# Reading a nanobody interface on a NifU-like domain

A phenylalanine near the target's N terminus stands out at this site: framework, CDR1 and CDR2 residues of the starting nanobody all gather around it. The target is a NIF system FeS cluster assembly NifU N-terminal domain-containing protein from the Nitrospinae/Tectomicrobia group.

Target sequence: MTPAFVDAHHYSETVLGHIAEPHNVGAIERPDAVGRGTNPSCGDEVTLYLRFEGERVAEAKMEILGCGAITASMSALTDMAGGKTAEELMAITPEQIAEHLGGLPRHKRHCAQLAQRVLRDALKDRA

Starting nanobody: EVQLVESGGGLVQAGDSLRLSCTASGRTSDVLNVAWFRQAPGKEREFVSVIFLVSGRTDYADSVRGRFSISADSAKNTVYLQMNSLKPEDTAVYYCAVTERYLVGLRPKESQVDHWGQGTQVTVSS

The two are predicted to dock like this:
Amino acid sequence: MTPAFVDAHHYSETVLGHIAEPHNVGAIERPDAVGRGTNPSCGDEVTLYLRFEGERVAEAKMEILGCGAITASMSALTDMAGGKTAEELMAITPEQIAEHLGGLPRHKRHCAQLAQRVLRDALKDRA
Amino acid sequence: EVQLVESGGGLVQAGDSLRLSCTASGRTSDVLNVAWFRQAPGKEREFVSVIFLVSGRTDYADSVRGRFSISADSAKNTVYLQMNSLKPEDTAVYYCAVTERYLVGLRPKESQVDHWGQGTQVTVSS
């Protein structure tokens, strides 16, 4: 049987929800930190914006041109970032991002890795 | 790789209807959006309609809104464009277009299309 569009990856309901309605899309006008990343293999382009109040994230937003899995990973990451310090953000692992999504297929795990790299890039100037 | 085959084009009279089909094969698992574009003789290729496959949301160019309807049968990897109340101005080659990257709910630009079909001719005589 020919696989259906998106469902052939056997994404979790959580992943599909993030693909359908990504969270925190857009830029922050005066961000405290900006991270960027690309995946040359598939052409994904990702930007993360953070604004802090005191030492904790008050707002996280992102802009993406990328596949469903990187979209879901960044959508989840921006949810996870709220209320965290830079130290707590640096501790977020690709595995934790994938767990937040209810898992990722093995061939899409690199998307959680890219999301983590973008987050670490945003924090380089701050940490 | 994704291959796209359009069908359903033809010659019709103004006021008639046609239904175009676009069937995708190959590595279709990363397809997120399917769009129709068209190109009239001597003109640039222009956006007609898009369906966002995960959400089911659709969008249409103003010139076709209310007359054209896009739908998907994801189990068959097929997208349809129902074209009602056709006008001579709708005469064009219609192209199916696939994007495999998320567009944040925006209409795809030509530069963002990952795979194109061969096109199917629609001719509407007055």

All structures here are predicted, and all outcomes are computed from their interfaces rather than measured. Numbering runs sequentially along each chain, not by an antibody scheme. Mutations are always in the binder, and each mutant is built from and compared with the reference, the best design so far.

## CDR3 and the target's cysteine loops

The first mutant combines Val31 to Ile with Arg101 to Lys. Val31, in CDR1, grazes target Phe5 and Val6, while Arg101, in CDR3, hydrogen bonds to the target's Gly43 backbone and lies against Leu65 and Gly66. Predicted affinity goes up, and this becomes the reference. Ile31 now rests on target Phe5, and Lys101 bonds to the target's Cys42 backbone. Either the added hydrophobic bulk or the shifted bond could be responsible.

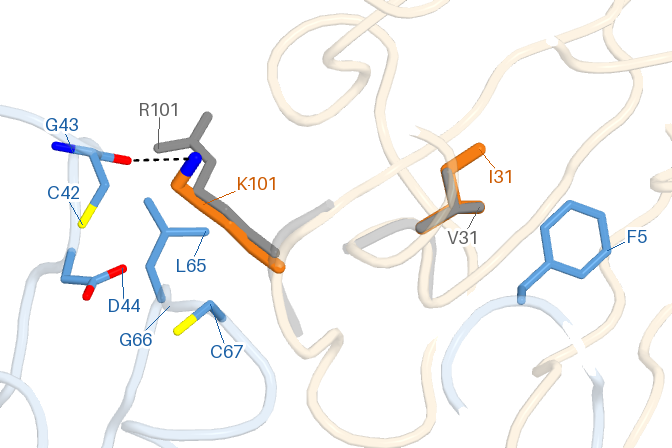
Arg101 to Lys and Val31 to Ile, with old side chains gray, new ones orange, and target residues, including Phe5 and Cys42, blue. Only one of the repeated predictions is pictured each time, with dashes for its possible hydrogen bonds; a bond that most other predictions lack is treated as absent in the text.

Next come Arg57 to Lys and Glu100 to Tyr. Arg57, in CDR2, has no lasting partner, and Glu100 only brushes target Gly66 and Cys67. This mutant is predicted to bind about the same, so the reference stays. Lys57 gains a salt bridge to target Glu21, perhaps too exposed to matter, while Tyr100 remains peripheral.

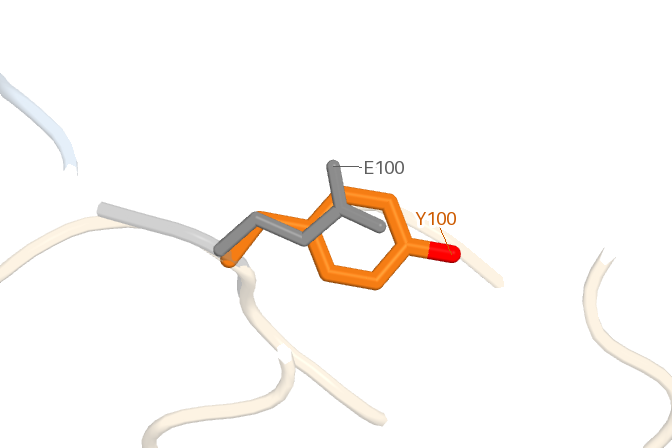
Glu100 to Tyr, with no target residue near enough to draw.

## CDR1 and position 102

Ser29 to Pro and Asp30 to Asn alter residues that both hydrogen bond to target His9; Asp30 also forms a salt bridge with target Lys108. Following these mutations, the binder is expected to hold far less tightly. No reliable pose emerges. Proline lacks a backbone NH and asparagine lacks the charge, so either could disrupt this polar network.

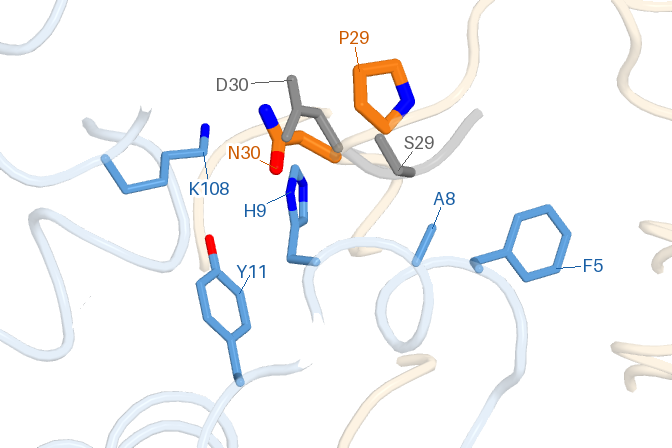
Ser29 to Pro and Asp30 to Asn, overlaid on the reference pose near target His9 and Lys108.

Leu32 to Lys comes with Tyr102 to Pro. Leu32 touches target Gly68, while Tyr102 sits against target Pro22, Ile64 and Thr71 and shares a backbone hydrogen bond with Gly66. The pair is predicted to reduce affinity sharply, leaving the complex uncertain. Proline may spoil the backbone pairing, and lysine may bring charge where water cannot stabilize it.

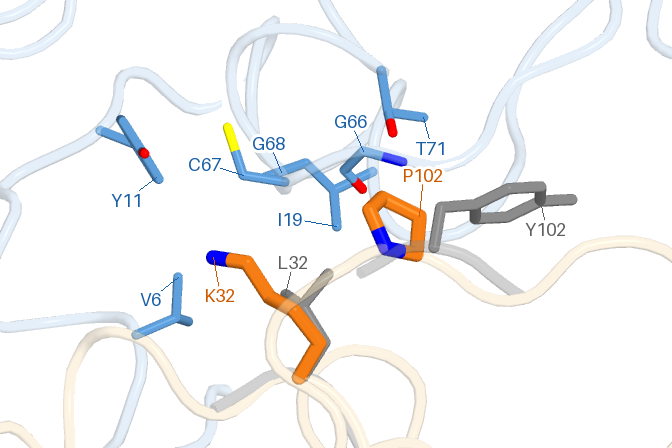
Tyr102 to Pro and Leu32 to Lys, overlaid on the reference pose near target Gly66 and Gly68.

Ile31 to Tyr and Tyr102 to Thr change the contacts with target Phe5 and the Pro22 patch, respectively. With both applied, modelled binding is greatly reduced, and the binder has no convincing placement. Threonine is probably too short to replace the ring, and Tyr31 may be crowded.

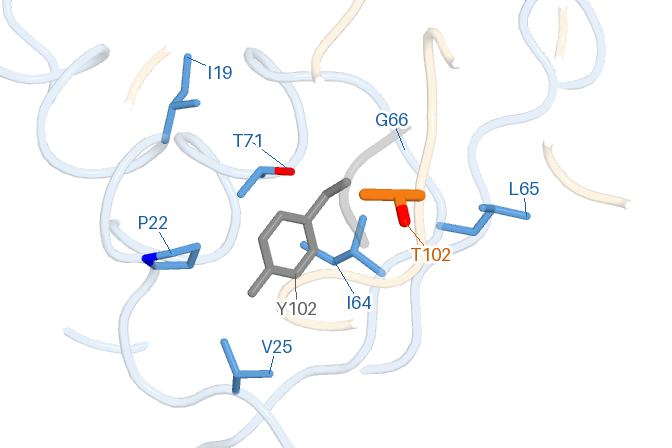
Tyr102 to Thr among target Pro22, Ile64 and Thr71.

Ser29 to Gly and Tyr102 to Trp replace a partner of target His9 and that same ring. Binding is expected to be much weaker. The pose is unresolved, but glycine cannot supply serine's hydroxyl, and tryptophan may be too large.

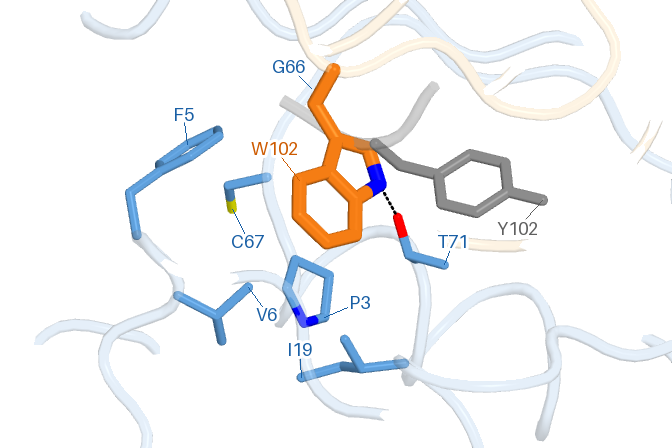
Tyr102 to Trp near target Ile19, Gly66 and Thr71.

Tyr102 to Phe removes the ring's hydroxyl, while Gly105 to Glu changes a CDR3 residue with no regular target contact. Predicted affinity rises, and both mutations enter the reference. Phe102 keeps the earlier contacts and adds target Val25, while Glu105 finds no partner. A less polar ring may suit this patch, though Glu105 could act indirectly.

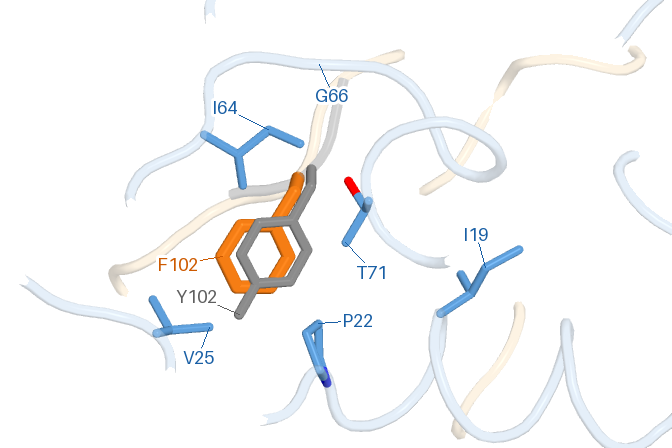
Tyr102 to Phe among target Pro22, Val25, Ile64 and Thr71.

## Lys101 and the hydrophobic side of CDR2

Leu53 to Gly accompanies Lys101 to Ser. Leu53 leans on target Phe5, and in this reference Lys101 reaches both the Cys42 backbone and the Asp44 carboxylate of the target. The mutant is predicted to bind far worse, with no dependable pose. Shortening these side chains plausibly costs both packing and a salt bridge.

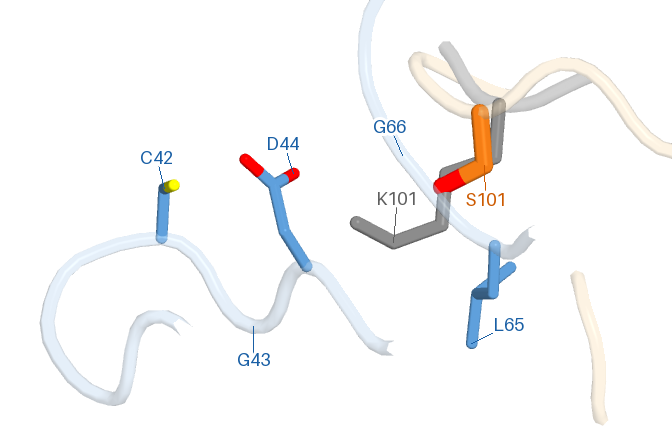
Lys101 to Ser near target Cys42 and Asp44.

Lys101 to Arg and Phe102 to Pro change the neighbors that meet target Asp44 and Gly66. The binder is then expected to hold far less tightly, and its position is uncertain. Proline at 102 is again a suspect, since it offers neither an aromatic ring nor a backbone NH, but arginine may contribute.

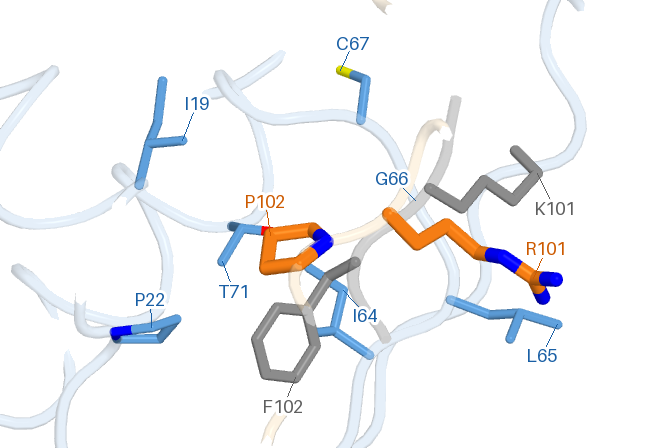
Phe102 to Pro and Lys101 to Arg near target Pro22, Leu65 and Gly66.

Asp30 to Ala changes the partner of target His9 and Lys108, and Val54 to Trp changes a residue nestled among target Val6, Leu16, Ile19 and Ala20. Introducing both greatly decreases computed affinity, and no clear arrangement results. A lost salt bridge or an oversized indole could explain it.

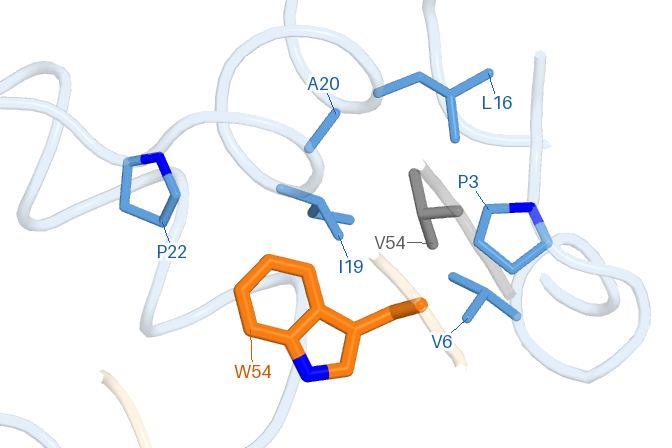
Val54 to Trp near target Leu16, Ile19 and Ala20.

## CDR1 around target His9

Asp30 to Tyr and Leu32 to Lys act on the contacts with target His9, Lys108 and Gly68. Together they are predicted to reduce affinity severely. There is no trustworthy pose, but removing an acid and adding a base probably makes this loop a poor match for target Lys108.

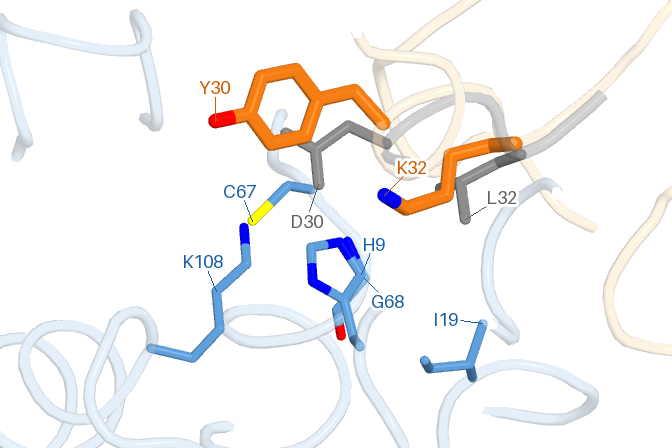
Asp30 to Tyr and Leu32 to Lys, overlaid on the reference pose near target His9, Gly68 and Lys108.

Ser29 to Thr and Leu53 to Tyr enlarge residues touching target His9 and Phe5, respectively. With these applied, modelled binding is greatly reduced and the geometry is uncertain. Threonine keeps a hydroxyl and tyrosine can still pack, so the difficulty may be shape.

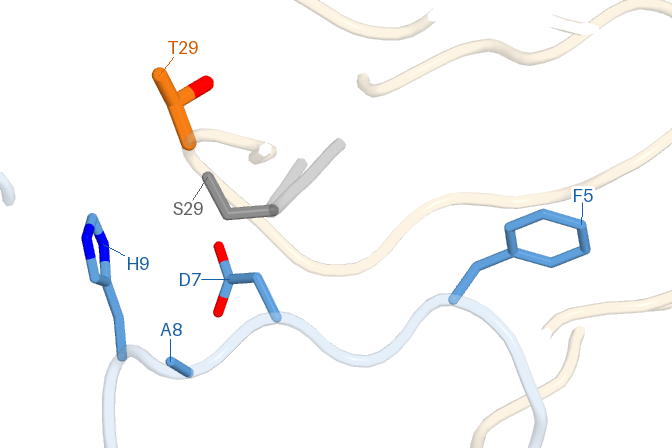
Ser29 to Thr beside target Ala8 and His9.

Ser29 to Met and Lys101 to Phe put nonpolar groups in place of the partners of target His9 and Asp44. Predicted affinity falls steeply, without a credible complex. A likely reason is that neither new side chain can reproduce the polar bonds.

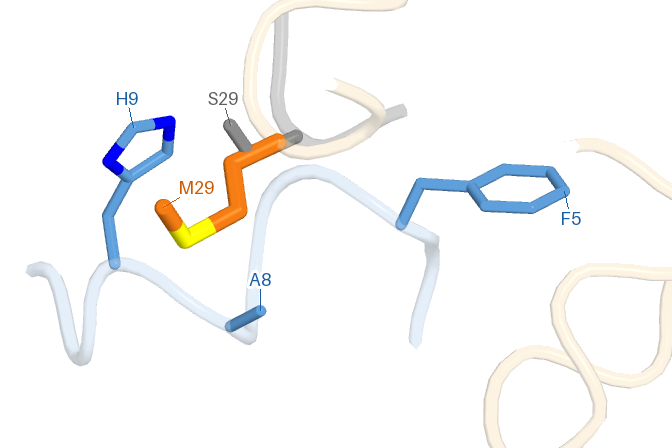
Ser29 to Met beside target Phe5, Ala8 and His9.

Asp30 to Asn and Leu32 to Met roughly preserve size at the contacts with target Lys108 and Gly68. This mutant is predicted to bind far worse and cannot be placed reliably. Every replacement of Asp30 loses the charge and fares badly, which implicates the salt bridge, although none comes alone.

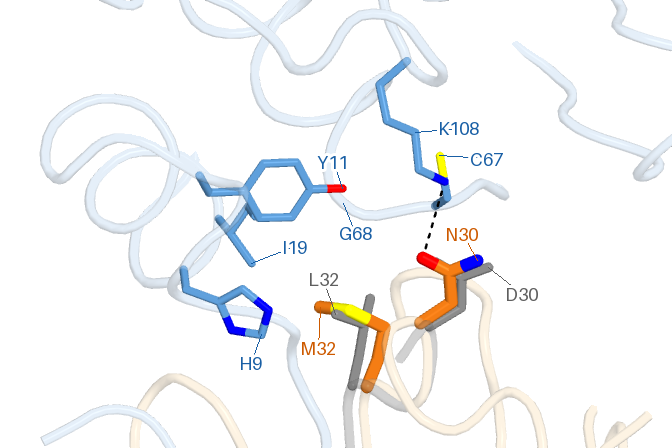
Asp30 to Asn and Leu32 to Met near target His9, Gly68 and Lys108.

## CDR2 along target Ile19 and Ala20

Ser55 to Thr adds a methyl group beside target Ala20, and Phe102 to Tyr restores the hydroxyl at the Pro22 patch. The binder is expected to hold more tightly, and it becomes the reference. Thr55 still touches target Ala20, and binder Phe52 now meets target Ile19 and Ala20, while Tyr102 loses target Val25 and Ile64. CDR2 may be seated better, but neither mutation can take sole credit.

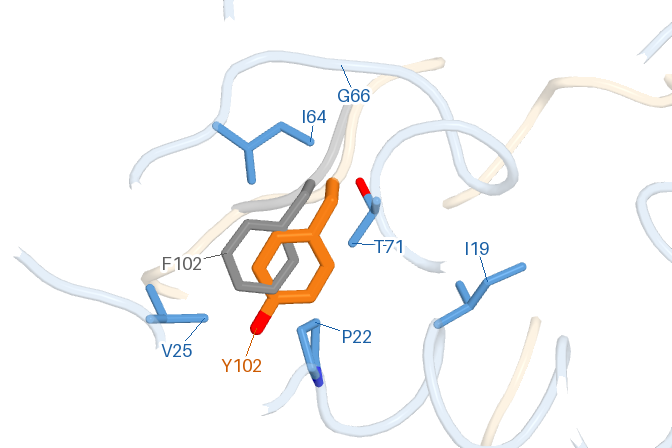
Phe102 to Tyr near target Pro22, Gly66 and Thr71.

Phe52 to Asn and Thr55 to Ser both alter that packing on target Ile19 and Ala20. Introducing them leaves computed affinity about unchanged, and the reference stands. Asn52 lets go of the target, but binder Ala24, Val54 and Tyr102 pick up target Phe5, Leu16 and Val25, respectively, which may compensate.

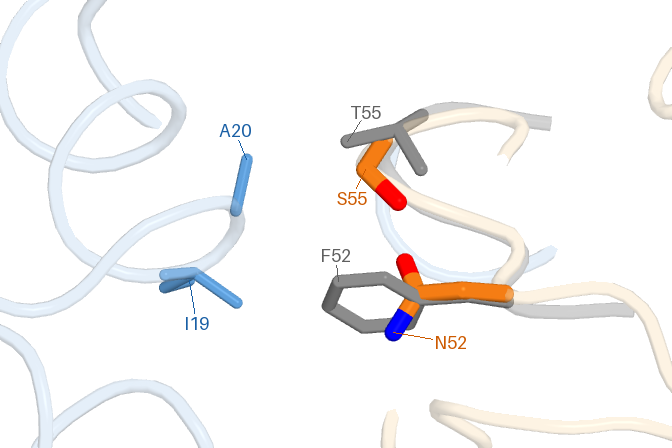
Phe52 to Asn and Thr55 to Ser beside target Ile19 and Ala20.

Phe52 to Asn now pairs with Leu106 to Gly, at a CDR3 position without a stable target contact. This combination is predicted to reduce affinity greatly. Asn52 again disengages, and binder Arg57 gains a salt bridge to target Glu21. Contacts do not explain so large a drop. Since Asn52 is tolerated in the previous mutant, glycine may be loosening CDR3.

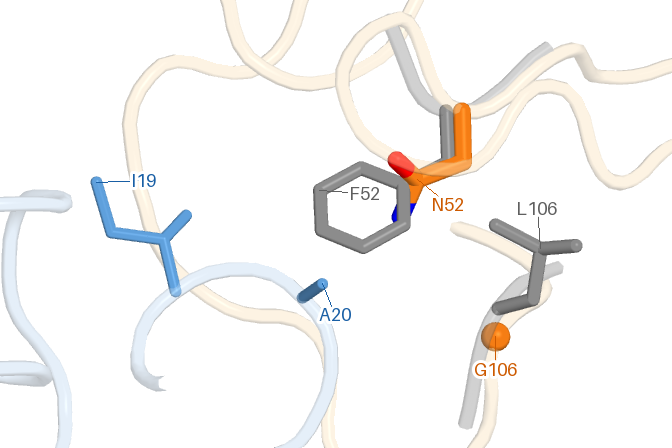
Phe52 to Asn and Leu106 to Gly, with target Ile19 and Ala20.

Thr55 to Ile and Lys101 to Arg change the contact with target Ala20 and the bonds to target Cys42 and Asp44. With both applied, predicted binding is much reduced. Ile55 still meets target Ala20, while Arg101 lies against target Leu65 and Gly66 but makes neither polar bond. Lysine's compact charged tip probably fits better, though Ile55 may share the blame.

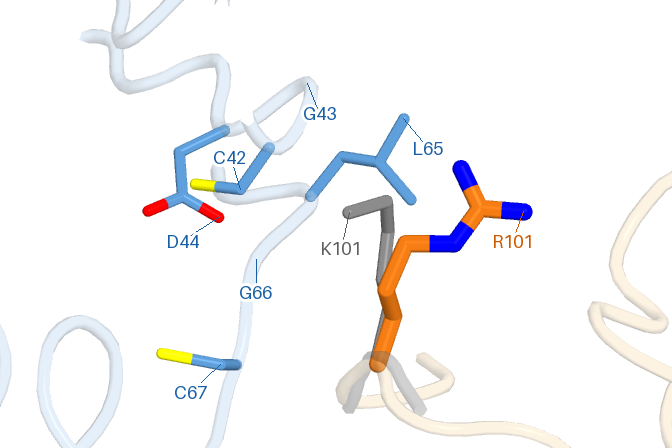
Lys101 to Arg near target Cys42, Asp44 and Leu65.

## What this target wants

The best design carries Val31 to Ile, Ser55 to Thr, Arg101 to Lys and Gly105 to Glu. Its interface is confidently modelled, and it is predicted to bind far better than the start.

Final sequence: EVQLVESGGGLVQAGDSLRLSCTASGRTSDILNVAWFRQAPGKEREFVSVIFLVTGRTDYADSVRGRFSISADSAKNTVYLQMNSLKPEDTAVYYCAVTEKYLVELRPKESQVDHWGQGTQVTVSS

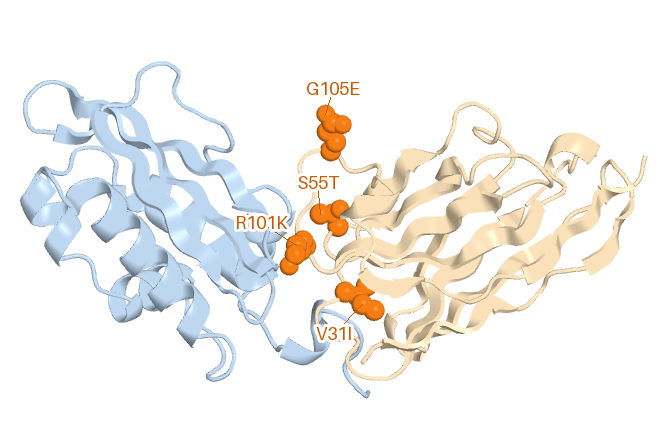
The whole final complex, with the target pale blue, the binder pale orange and side chains that differ from the start as orange spheres.

The predictions favor moderately sized aliphatic side chains on the nonpolar surfaces: binder Ile31 and Leu53 around target Phe5, and Val54 against target Ile19 and Ala20, with threonine or serine beside it at 55. They also favor specific polar partners: binder Ser29 and Asp30 for target His9, Asp30 for target Lys108, and Lys101 for target Cys42 and Asp44. Binder position 102 does best with tyrosine or phenylalanine, its ring on target Pro22 and Thr71 and its backbone paired with Gly66.

The predictions disfavor proline, threonine or tryptophan at 102, added bulk at 53 or 54, glycine at 53 or 106, and replacement of binder Ser29, Asp30, Leu32 or Lys101. Because every mutant carries two mutations, each of these single-position preferences remains an inference.